User: A tyrosine sits on a helix of the bacterial transcriptional repressor NrdR, in a site that mixes hydrophobic and charged side chains. I want to compare nanobody variants against it.

The target is: MICPFCGRDHDRVIDSRSSDGGHVVRRRRQCEECSKRFTTYERVEETNRLVVVKRDGTRAPFNRENILKGVQSACGKRAIAEAAKTRLVDEVEEEIHKVYDREVDSRRIGELVASKLRDLDEIAYVRFASEYYQFRNVGDILNQLEELNTRVKDVREQGKLFEDGEAAKRKGR

The starting nanobody is: QLQLVESGGGLVQAGGSMRLSCAASRNSIISEMGWHRQAPGKQRELVAKILADDTDYADSVKGRFTISRDNTKNTVYLQMNSLKVEDTAVYYCAATYMIDWETYWGQGTQVTVSS

Modelled complex:
């Protein structure tokens, strides 16, 4: 690779590390002409761009940094490692790309983040969910926690808090 | 639906100070809140934003403007000091939920700085 110091294309890799959940390889290189060292980053080129469909029907490009900032804000001053927040976002991104090809509803992203945040830190989840789902009391919070807790993925009364409230607010306003 | 109501705008002499308030209709702690402004004939521009404890300012207002948030009142403030005629604009409050790309806007409040 072209040396950023002398411009010759003659180097060797002296160290390699995986980063960003294995999606990026960080390489430390040494120029064989001038002996100076520099760092390069390698990733698989993405050929598909996922689009987020907002609640008003408009579209925006998917950006993992939006989700990361949201998770960081929800966690606030909680003693949660940045690596754990990054891993949560990696999982969200992976799951979305596995299920969706071109478009994803923004609300689906929010629901997925909520579920993973609950597993990471219940206090951070309560802070996030109270604003995102517009909880008005402890009962609303308990209902949301119960909905996320049910891992049987059956048709029990899941979503009554959100489905009826979301639809009513959208239609009735 | 989150509603934002700005107040505190008006006429002020250059070199003066003014404080804008933005009251949110519900708790918005996890949103990125901020102020944008639009001068006549210009595009709307970011002035200041706050997410949790992190603040950010446009270069043109650094050192003169301070954004702050009172979570107990669901209110965000913009303290504007050493005002210049160039600060004349309609100031809009915004709240953005980063995880779902939703931004909510206020109606705007006029700030006019006279020389």
């Amino acid at each position: 690779m072209i040396c950023p110091f002398c411009g010759r294309d003659h180097d060797r890799v002296i160290d390699s590390r995986s980063s960003d959940g294995g999606h990026v390889v960080r390489r430390r290189r040494q120029c064989e002409e001038c002996s100076k060292r520099f760092t390069t980053y390698e990733r698989v080129e993405e050929t598909n761009r996922l689009v987020v469909v907002k609640r008003d029907g408009t579209r925006a490009p998917f950006n993992r940094e939006n989700i990361l900032k949201g998770v960081q804000s929800a966690c606030g001053k909680r003693a949660i490692a940045e690596a754990a927040k990054t891993r949560l976002v990696d999982e969200v991104e992976e799951e979305i790309h596995k299920v969706y090809d071109r478009e994803v509803d923004s609300r689906r992203i929010g629901e997925l983040v909520a579920s993973k945040l609950r597993d990471l830190d219940e206090i951070a989840y309560v802070r996030f969910a109270s604003e995102y789902y517009q909880f008005r009391n402890v009962g609303d919070i308990l209902n949301q926690l119960e909905e996320l807790n049910t891992r049987v993925k059956d048709v029990r009364e899941q979503g009554k808090l959100f489905e009826d409230g979301e639809a009513a607010k959208r239609k009735g306003r | 639906q989150l509603q934002l109501v700005e107040s505190g705008g008006g006429l002020v002499q250059a070199g003066g100070s003014m404080r804008l308030s933005c009251a949110a209709s519900r708790n918005s702690i996890i949103s990125e809140m901020g102020w944008h402004r639009q001068a006549p004939g210009k595009q709307r521009e970011l002035v200041a934003k706050i997410l949790a404890d992190d603040t950010d300012y446009a270069d043109s207002v650094k050192g003169r403007f301070t954004i702050s948030r009172d979570n107990t009142k669901n209110t965000v403030y913009l303290q504007m000091n050493s005002l210049k005629v160039e600060d004349t604009a309609v100031y809009y409050c915004a709240a953005t939920y980063m995880i779902d790309w939703e931004t909510y806007w206020g109606q705007g409040t006029q700030v006019t700085v006279s020389s």

How do they meet?

Expert: Every structure and binding outcome here is computed, and none is measured. Numbering runs sequentially along each chain, without an antibody scheme.

That tyrosine is target Tyr132. The binder's CDR3 loop rests Ile99 against it and target Phe128, while binder Trp101 lies against a surface including target Val52, Ile67 and Ile109. CDR1 makes backbone hydrogen bonds to target Glu131, and CDR2 meets target Lys69, Ser73 and Lys77. This design is the current lead.

User: What does the I30L, Y97L mutant do to binding?

Expert: Nothing, as predicted, so the current lead stays. In CDR1, Leu30 keeps the isoleucine's contacts with target Phe128 and Glu131 and adds target Ser73 and Ala74. In CDR3, Tyr97 only grazes target Glu131, and Leu97 has no lasting contact, so little seems to be lost.

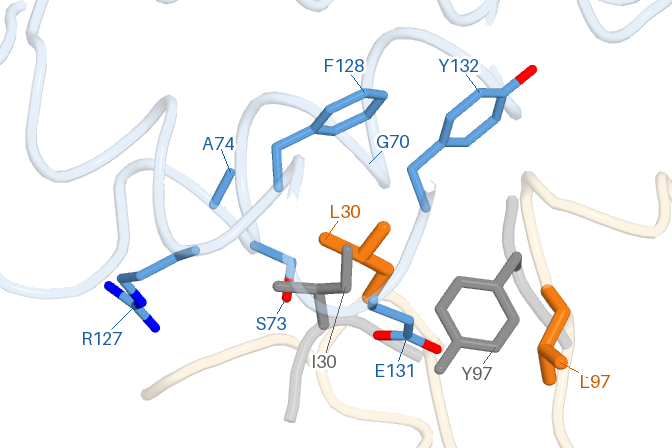
I30L and Y97L near target Ser73, Phe128 and Glu131, with old side chains gray, new ones orange and target residues blue. Here and below, any dashes link polar atoms that lie close in one sampled model; a bond that most other predictions lack is treated as absent in the text.

User: I29G with L51I: keep or toss?

Expert: Toss; predicted binding is far worse. In the current lead, CDR1's Ile29 makes a backbone hydrogen bond to target Glu131, and CDR2's Leu51 rests on target Lys69 and Ser73. The mutant has no reliable placement, so its contacts cannot show which mutation is responsible.

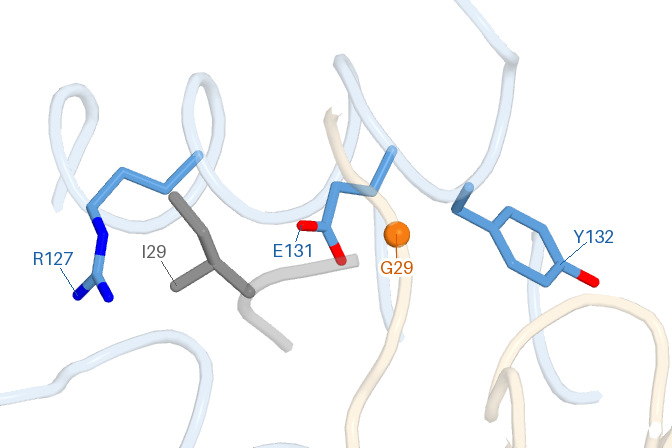
I29G laid onto the earlier design's pose, beside target Arg127, Glu131 and Tyr132.

User: Is S28K with I30L expected to increase affinity?

Expert: No; a decrease is expected. Both original CDR1 residues hydrogen-bond to target Glu131 through the backbone, and the mutant's position on the target is uncertain. Since I30L is tolerated alongside Y97L, the long, positive Lys28 is the likelier culprit, though it is not tested alone.

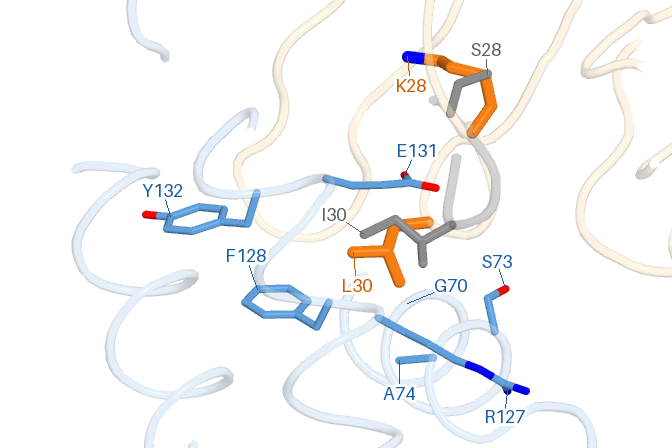
S28K and I30L near target Arg127, Phe128 and Glu131.

User: Is I29G by itself neutral for binding?

Expert: No, it is predicted to be beneficial, and this mutant becomes the current lead. Binder Gly29 keeps the backbone bond to target Glu131. New hydrogen bonds link binder Leu2, Arg26 and Tyr97 to target Gln134, Phe135 and Glu131, respectively, although binder Asp100 loses its salt bridge to target Arg55. Removing a branched side chain may let the loop settle closer. The result also implicates L51I in the earlier pair's decline.

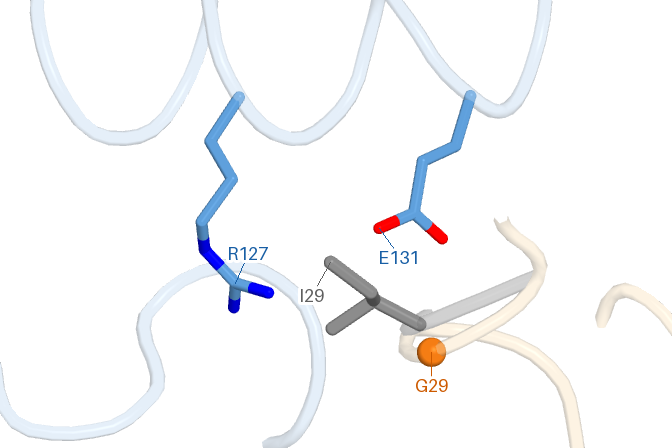
I29G beside target Arg127 and Glu131.

User: How would you describe the impact of S28Y with E102D?

Expert: Strongly negative, by prediction. Binder Ser28 merely brushes target Glu131, but CDR3's Glu102 lies against target Lys54 and hydrogen-bonds to target Ser106 and the Arg55 backbone. No dependable complex emerges for the mutant. The shorter aspartate might miss those partners, or the tyrosine might crowd CDR1.

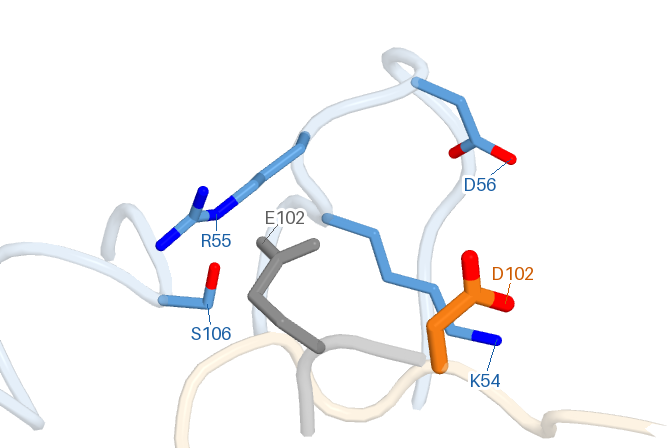
E102D near target Lys54, Arg55, Asp56 and Ser106.

User: The I30L, L51I mutant and the current lead bind about equally. True or false?

Expert: False; the mutant is predicted to bind far worse, with no trustworthy pose. Binder Ile30 sits against target Phe128 and Glu131, while binder Leu51 now only skims target Lys69 and Ser73. Both mutants carrying L51I fare badly, which such light contact does not explain. Isoleucine branches nearer the backbone and perhaps disturbs the shape of CDR2.

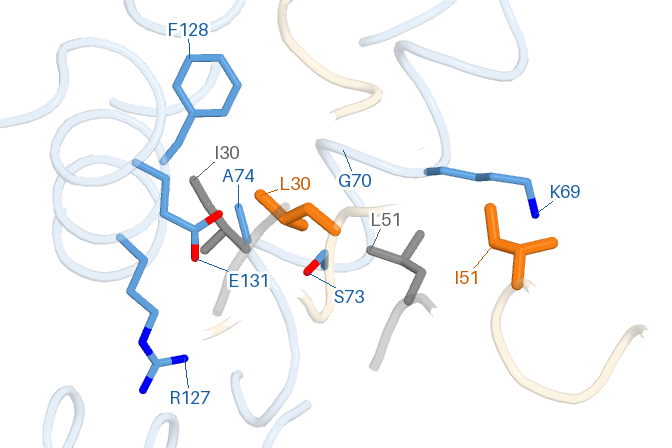
I30L and L51I near target Lys69, Ser73, Phe128 and Glu131.

User: Give me a verdict on the binding consequence of W101Y with E102D.

Expert: Decline, and the predicted drop is large. Binder Trp101 spreads across target Val52, Lys54, Phe62, Asn63, Asn66, Ile67 and Ile109, next to binder Glu102's hydrogen bonds. The mutant cannot be placed reliably. Tyrosine's smaller, more polar ring may cover that surface poorly, but E102D could contribute too.

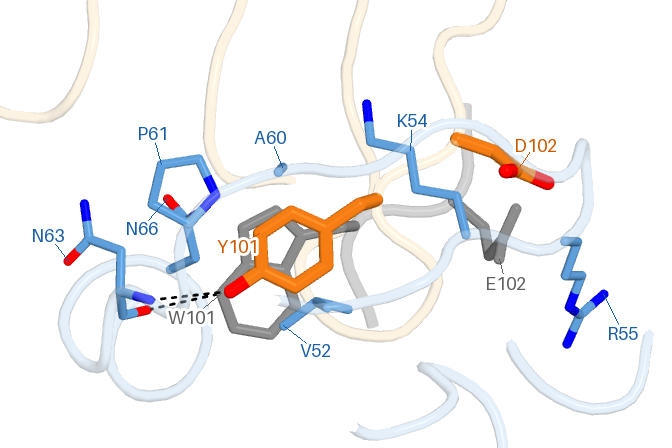
W101Y and E102D near target Val52, Lys54, Arg55 and Asn66.

User: Would you keep or toss I30R with E102D?

Expert: Toss; modelled binding worsens greatly, and the pose shifts. Binder Arg30 loses the isoleucine's contact with target Phe128 and approaches target Arg127, a like charge. Binder Asp102 gains a salt bridge to target Lys54 but lacks the glutamate's hydrogen bonds. Repulsion and shorter reach could both matter.

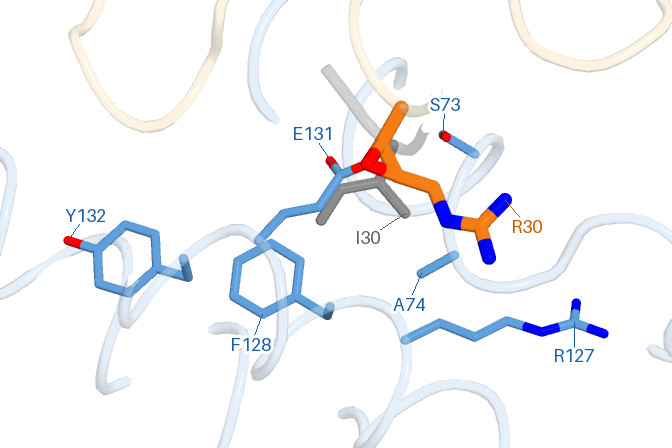
I30R near target Ser73, Arg127, Phe128 and Glu131.

User: Should I expect higher affinity from D100Y with Y104F?

Expert: No; a large decrease is expected. In CDR3, Asp100 touches target Ser106 and hydrogen-bonds to target Tyr132, whereas Tyr104 hardly reaches target Arg55. The mutant has no convincing pose. Replacing a small acid with a bulky ring looks the more disruptive mutation, but this pair cannot settle that.

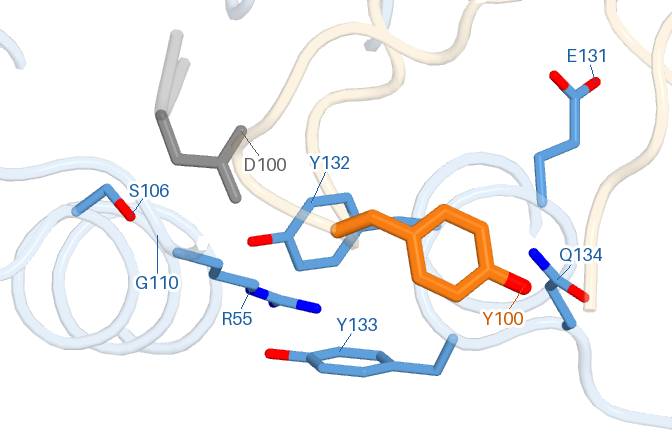
D100Y laid onto the earlier design's pose, near target Arg55, Ser106 and Tyr132.

User: Is G29M a neutral change?

Expert: No, it is predicted to be highly detrimental. Binder Gly29 bonds to target Glu131 through its backbone, and with methionine there the complex is no longer well defined. A long side chain probably lacks room where CDR1 approaches that helix.

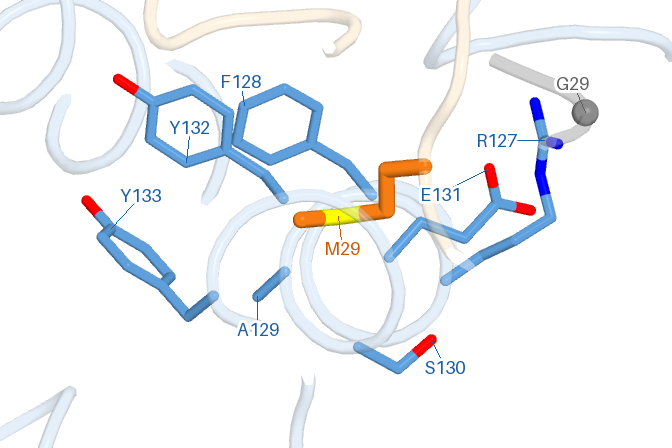
G29M laid onto the earlier design's pose, beside target Arg127 through Tyr133.

User: What impact does I99L with E102G have?

Expert: Positive, most likely, according to the predictions, and both mutations enter the current lead. Binder Leu99 retains target Phe128 and Tyr132, trades target Gly70, Gly110 and Val113 for Ile67 and Ile109, and makes a backbone bond to target Asn66. Binder Gly102 gives up the glutamate's contacts. The pose shifts, and binder Glu32 forms a salt bridge with target Lys69. A reshaped, more flexible CDR3 may allow a better fit, though neither mutation can be credited alone.

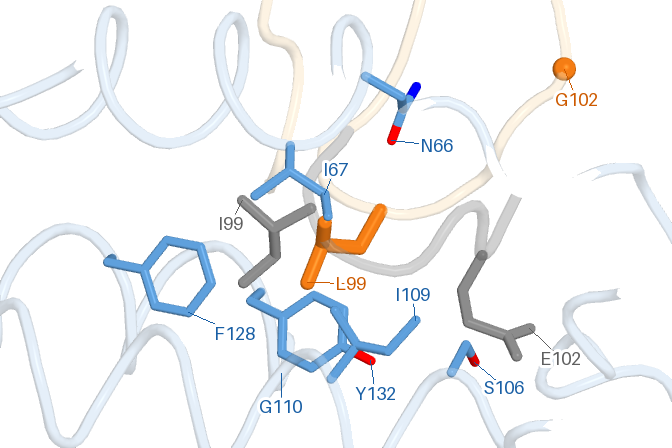
I99L and E102G near target Asn66, Ile67, Ile109, Phe128 and Tyr132.

User: True or false: A52N with G102A binds about as well as the current lead?

Expert: False; it is predicted to bind better and becomes the current lead. In CDR2, Ala52 scarcely meets target Gln72 and Gly76, while Asn52 rests on target Ser73 and hydrogen-bonds to the backbones of target Gln72 and Ser73, a job that suits an amide. Binder Ala102 adds faint contact with target Lys54, Ala60 and Asn66. The new bonds are a plausible cause, but CDR3 also rearranges, moving Leu99 from target Ile67 toward Arg55.

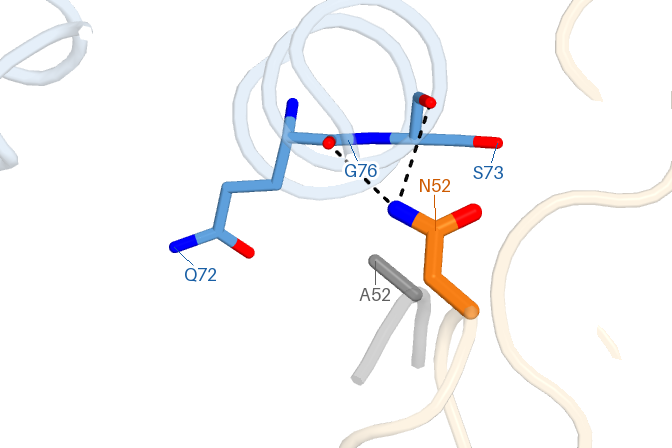
A52N beside target Gln72, Ser73 and Gly76.

User: What is the binding consequence of D53E?

Expert: None, by prediction, so the current lead keeps Asp53. That CDR2 residue forms a salt bridge with target Lys77, which the longer glutamate only grazes. The bridge apparently adds little, as is common for charges exposed to water.

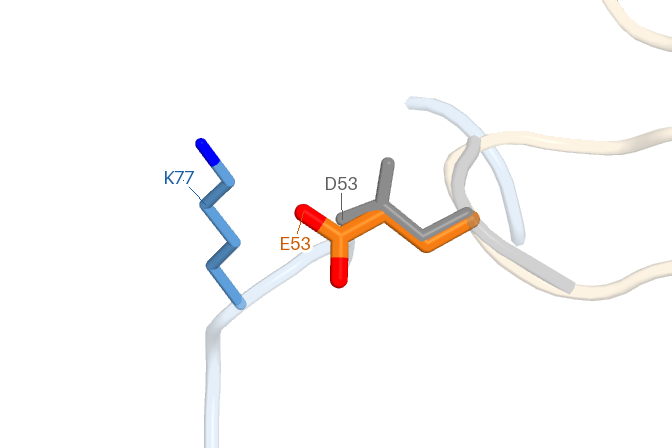
D53E beside target Lys77.

User: D100Y alone: keep or toss?

Expert: Toss; computed binding is much worse. Binder Asp100 now lies against target Lys54 and hydrogen-bonds to the target Arg55 backbone, while the mutant finds no reliable pose. Here the mutation is isolated, suggesting that a compact acid suits this basic patch better than a large ring.

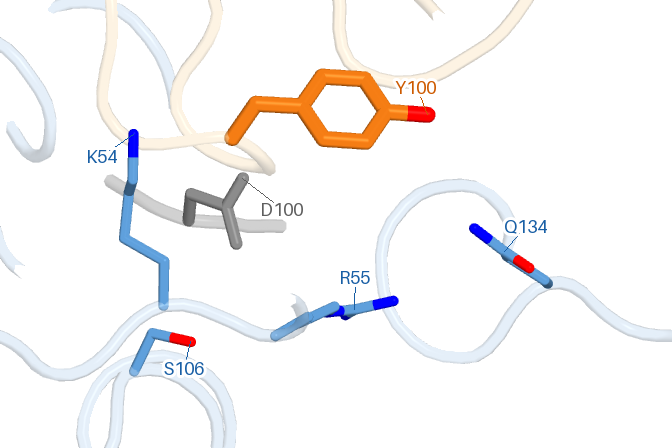
D100Y near target Lys54, Arg55, Ser106 and Gln134.

User: Is G29A expected to raise affinity?

Expert: No; essentially no change is expected, and the current lead keeps glycine. Binder Ala29 preserves the backbone bond to target Glu131, while binder Met98 exchanges contact with target Tyr132 for Gly70. A methyl group seems to fit where methionine does not.

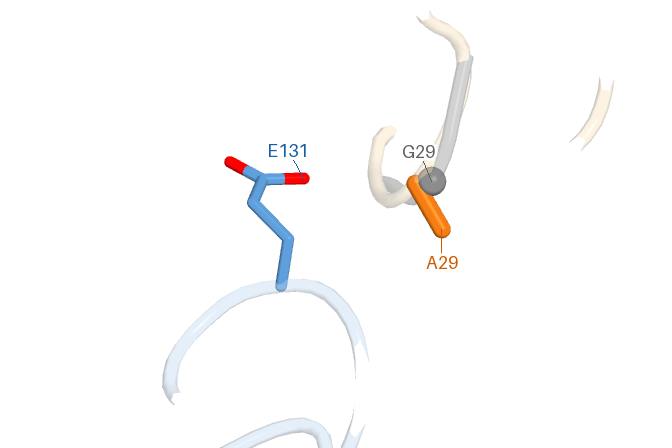
G29A beside target Glu131.

User: Is G29N with S31R neutral as far as binding goes?

Expert: No, it is modelled as detrimental. Binder Asn29 keeps the backbone bond to target Glu131 and adds side-chain contact. Also in CDR1, Ser31 touches target Lys69, whereas Arg31 meets target Ser73 and forms a salt bridge with target Glu131. However, binder Leu51 leaves target Lys69, and binder Asn52 swaps its bond to target Gln72 for another to Ser73. These mixed changes do not clearly explain the decline.

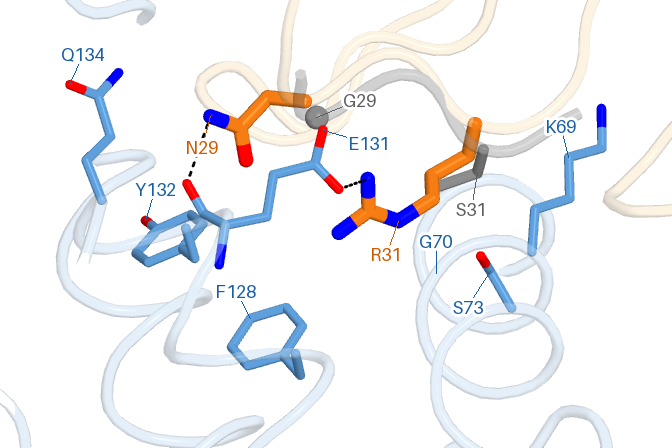
G29N and S31R near target Lys69, Ser73 and Glu131.

User: How would you describe the effect of L99D with D100L?

Expert: Very negative, the predictions suggest. Binder Leu99 lies against target Arg55 and Tyr132, with backbone bonds to target Arg55 and Ser106. Of those partners, binder Asp99 keeps only Tyr132, adding a bond to target Gln134. Binder Leu100 still touches target Lys54 but loses the aspartate's bond to target Arg55. The swap probably mismatches both positions, putting charge by an aromatic ring and a greasy group by a basic loop.

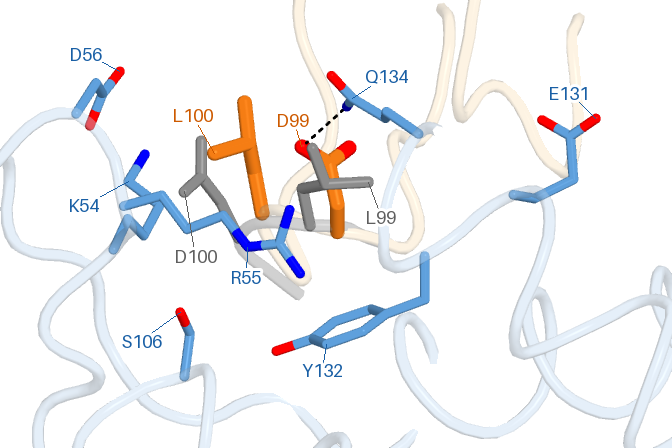
L99D and D100L near target Lys54, Arg55, Tyr132 and Gln134.

User: Which design comes out best overall?

Expert: The current lead, carrying I29G, A52N, I99L and E102A relative to the start. It is predicted to bind far better than the starting nanobody, with a confidently modelled interface.

Its sequence is: QLQLVESGGGLVQAGGSMRLSCAASRNSGISEMGWHRQAPGKQRELVAKILNDDTDYADSVKGRFTISRDNTKNTVYLQMNSLKVEDTAVYYCAATYMLDWATYWGQGTQVTVSS

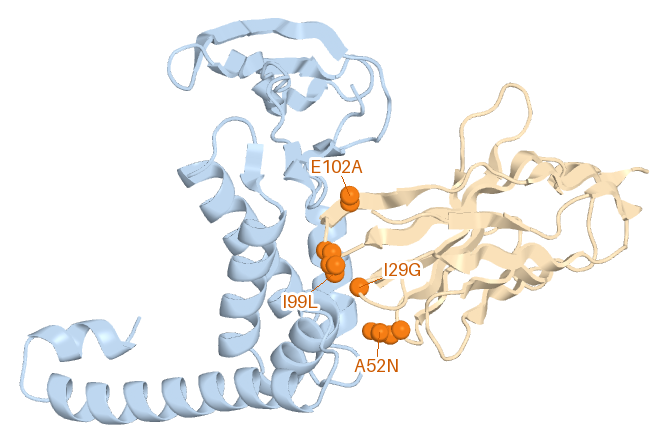
The whole final complex, with the target pale blue, the binder pale orange and side chains that differ from the start as orange spheres.

User: What does this target want from a binder?

Expert: The predictions favor a hydrophobic CDR3 surrounded by polar contacts. Binder Trp101 ends up against target Ile67, Ile109, Val113, Phe128 and Tyr132, with binder Met98 and Leu99 helping to cover that tyrosine. Beside them, they favor a compact acid at binder position 100, facing target Lys54 and Arg55, and a small residue at 102, at least alongside Leu99.

In CDR1, they favor glycine or alanine at 29 for the backbone bond to target Glu131, while binder Glu32 pairs with target Lys69. In CDR2, the preferred design has leucine at 51 and an amide at 52 reaching the target's backbone, and either acid serves at 53.

They disfavor bulk at binder position 29, tyrosine at 100 and swapping the residues at 99 and 100. L51I is also probably best avoided. Large residues at 28, I30R, W101Y and E102D warrant caution, though each appears only alongside another mutation.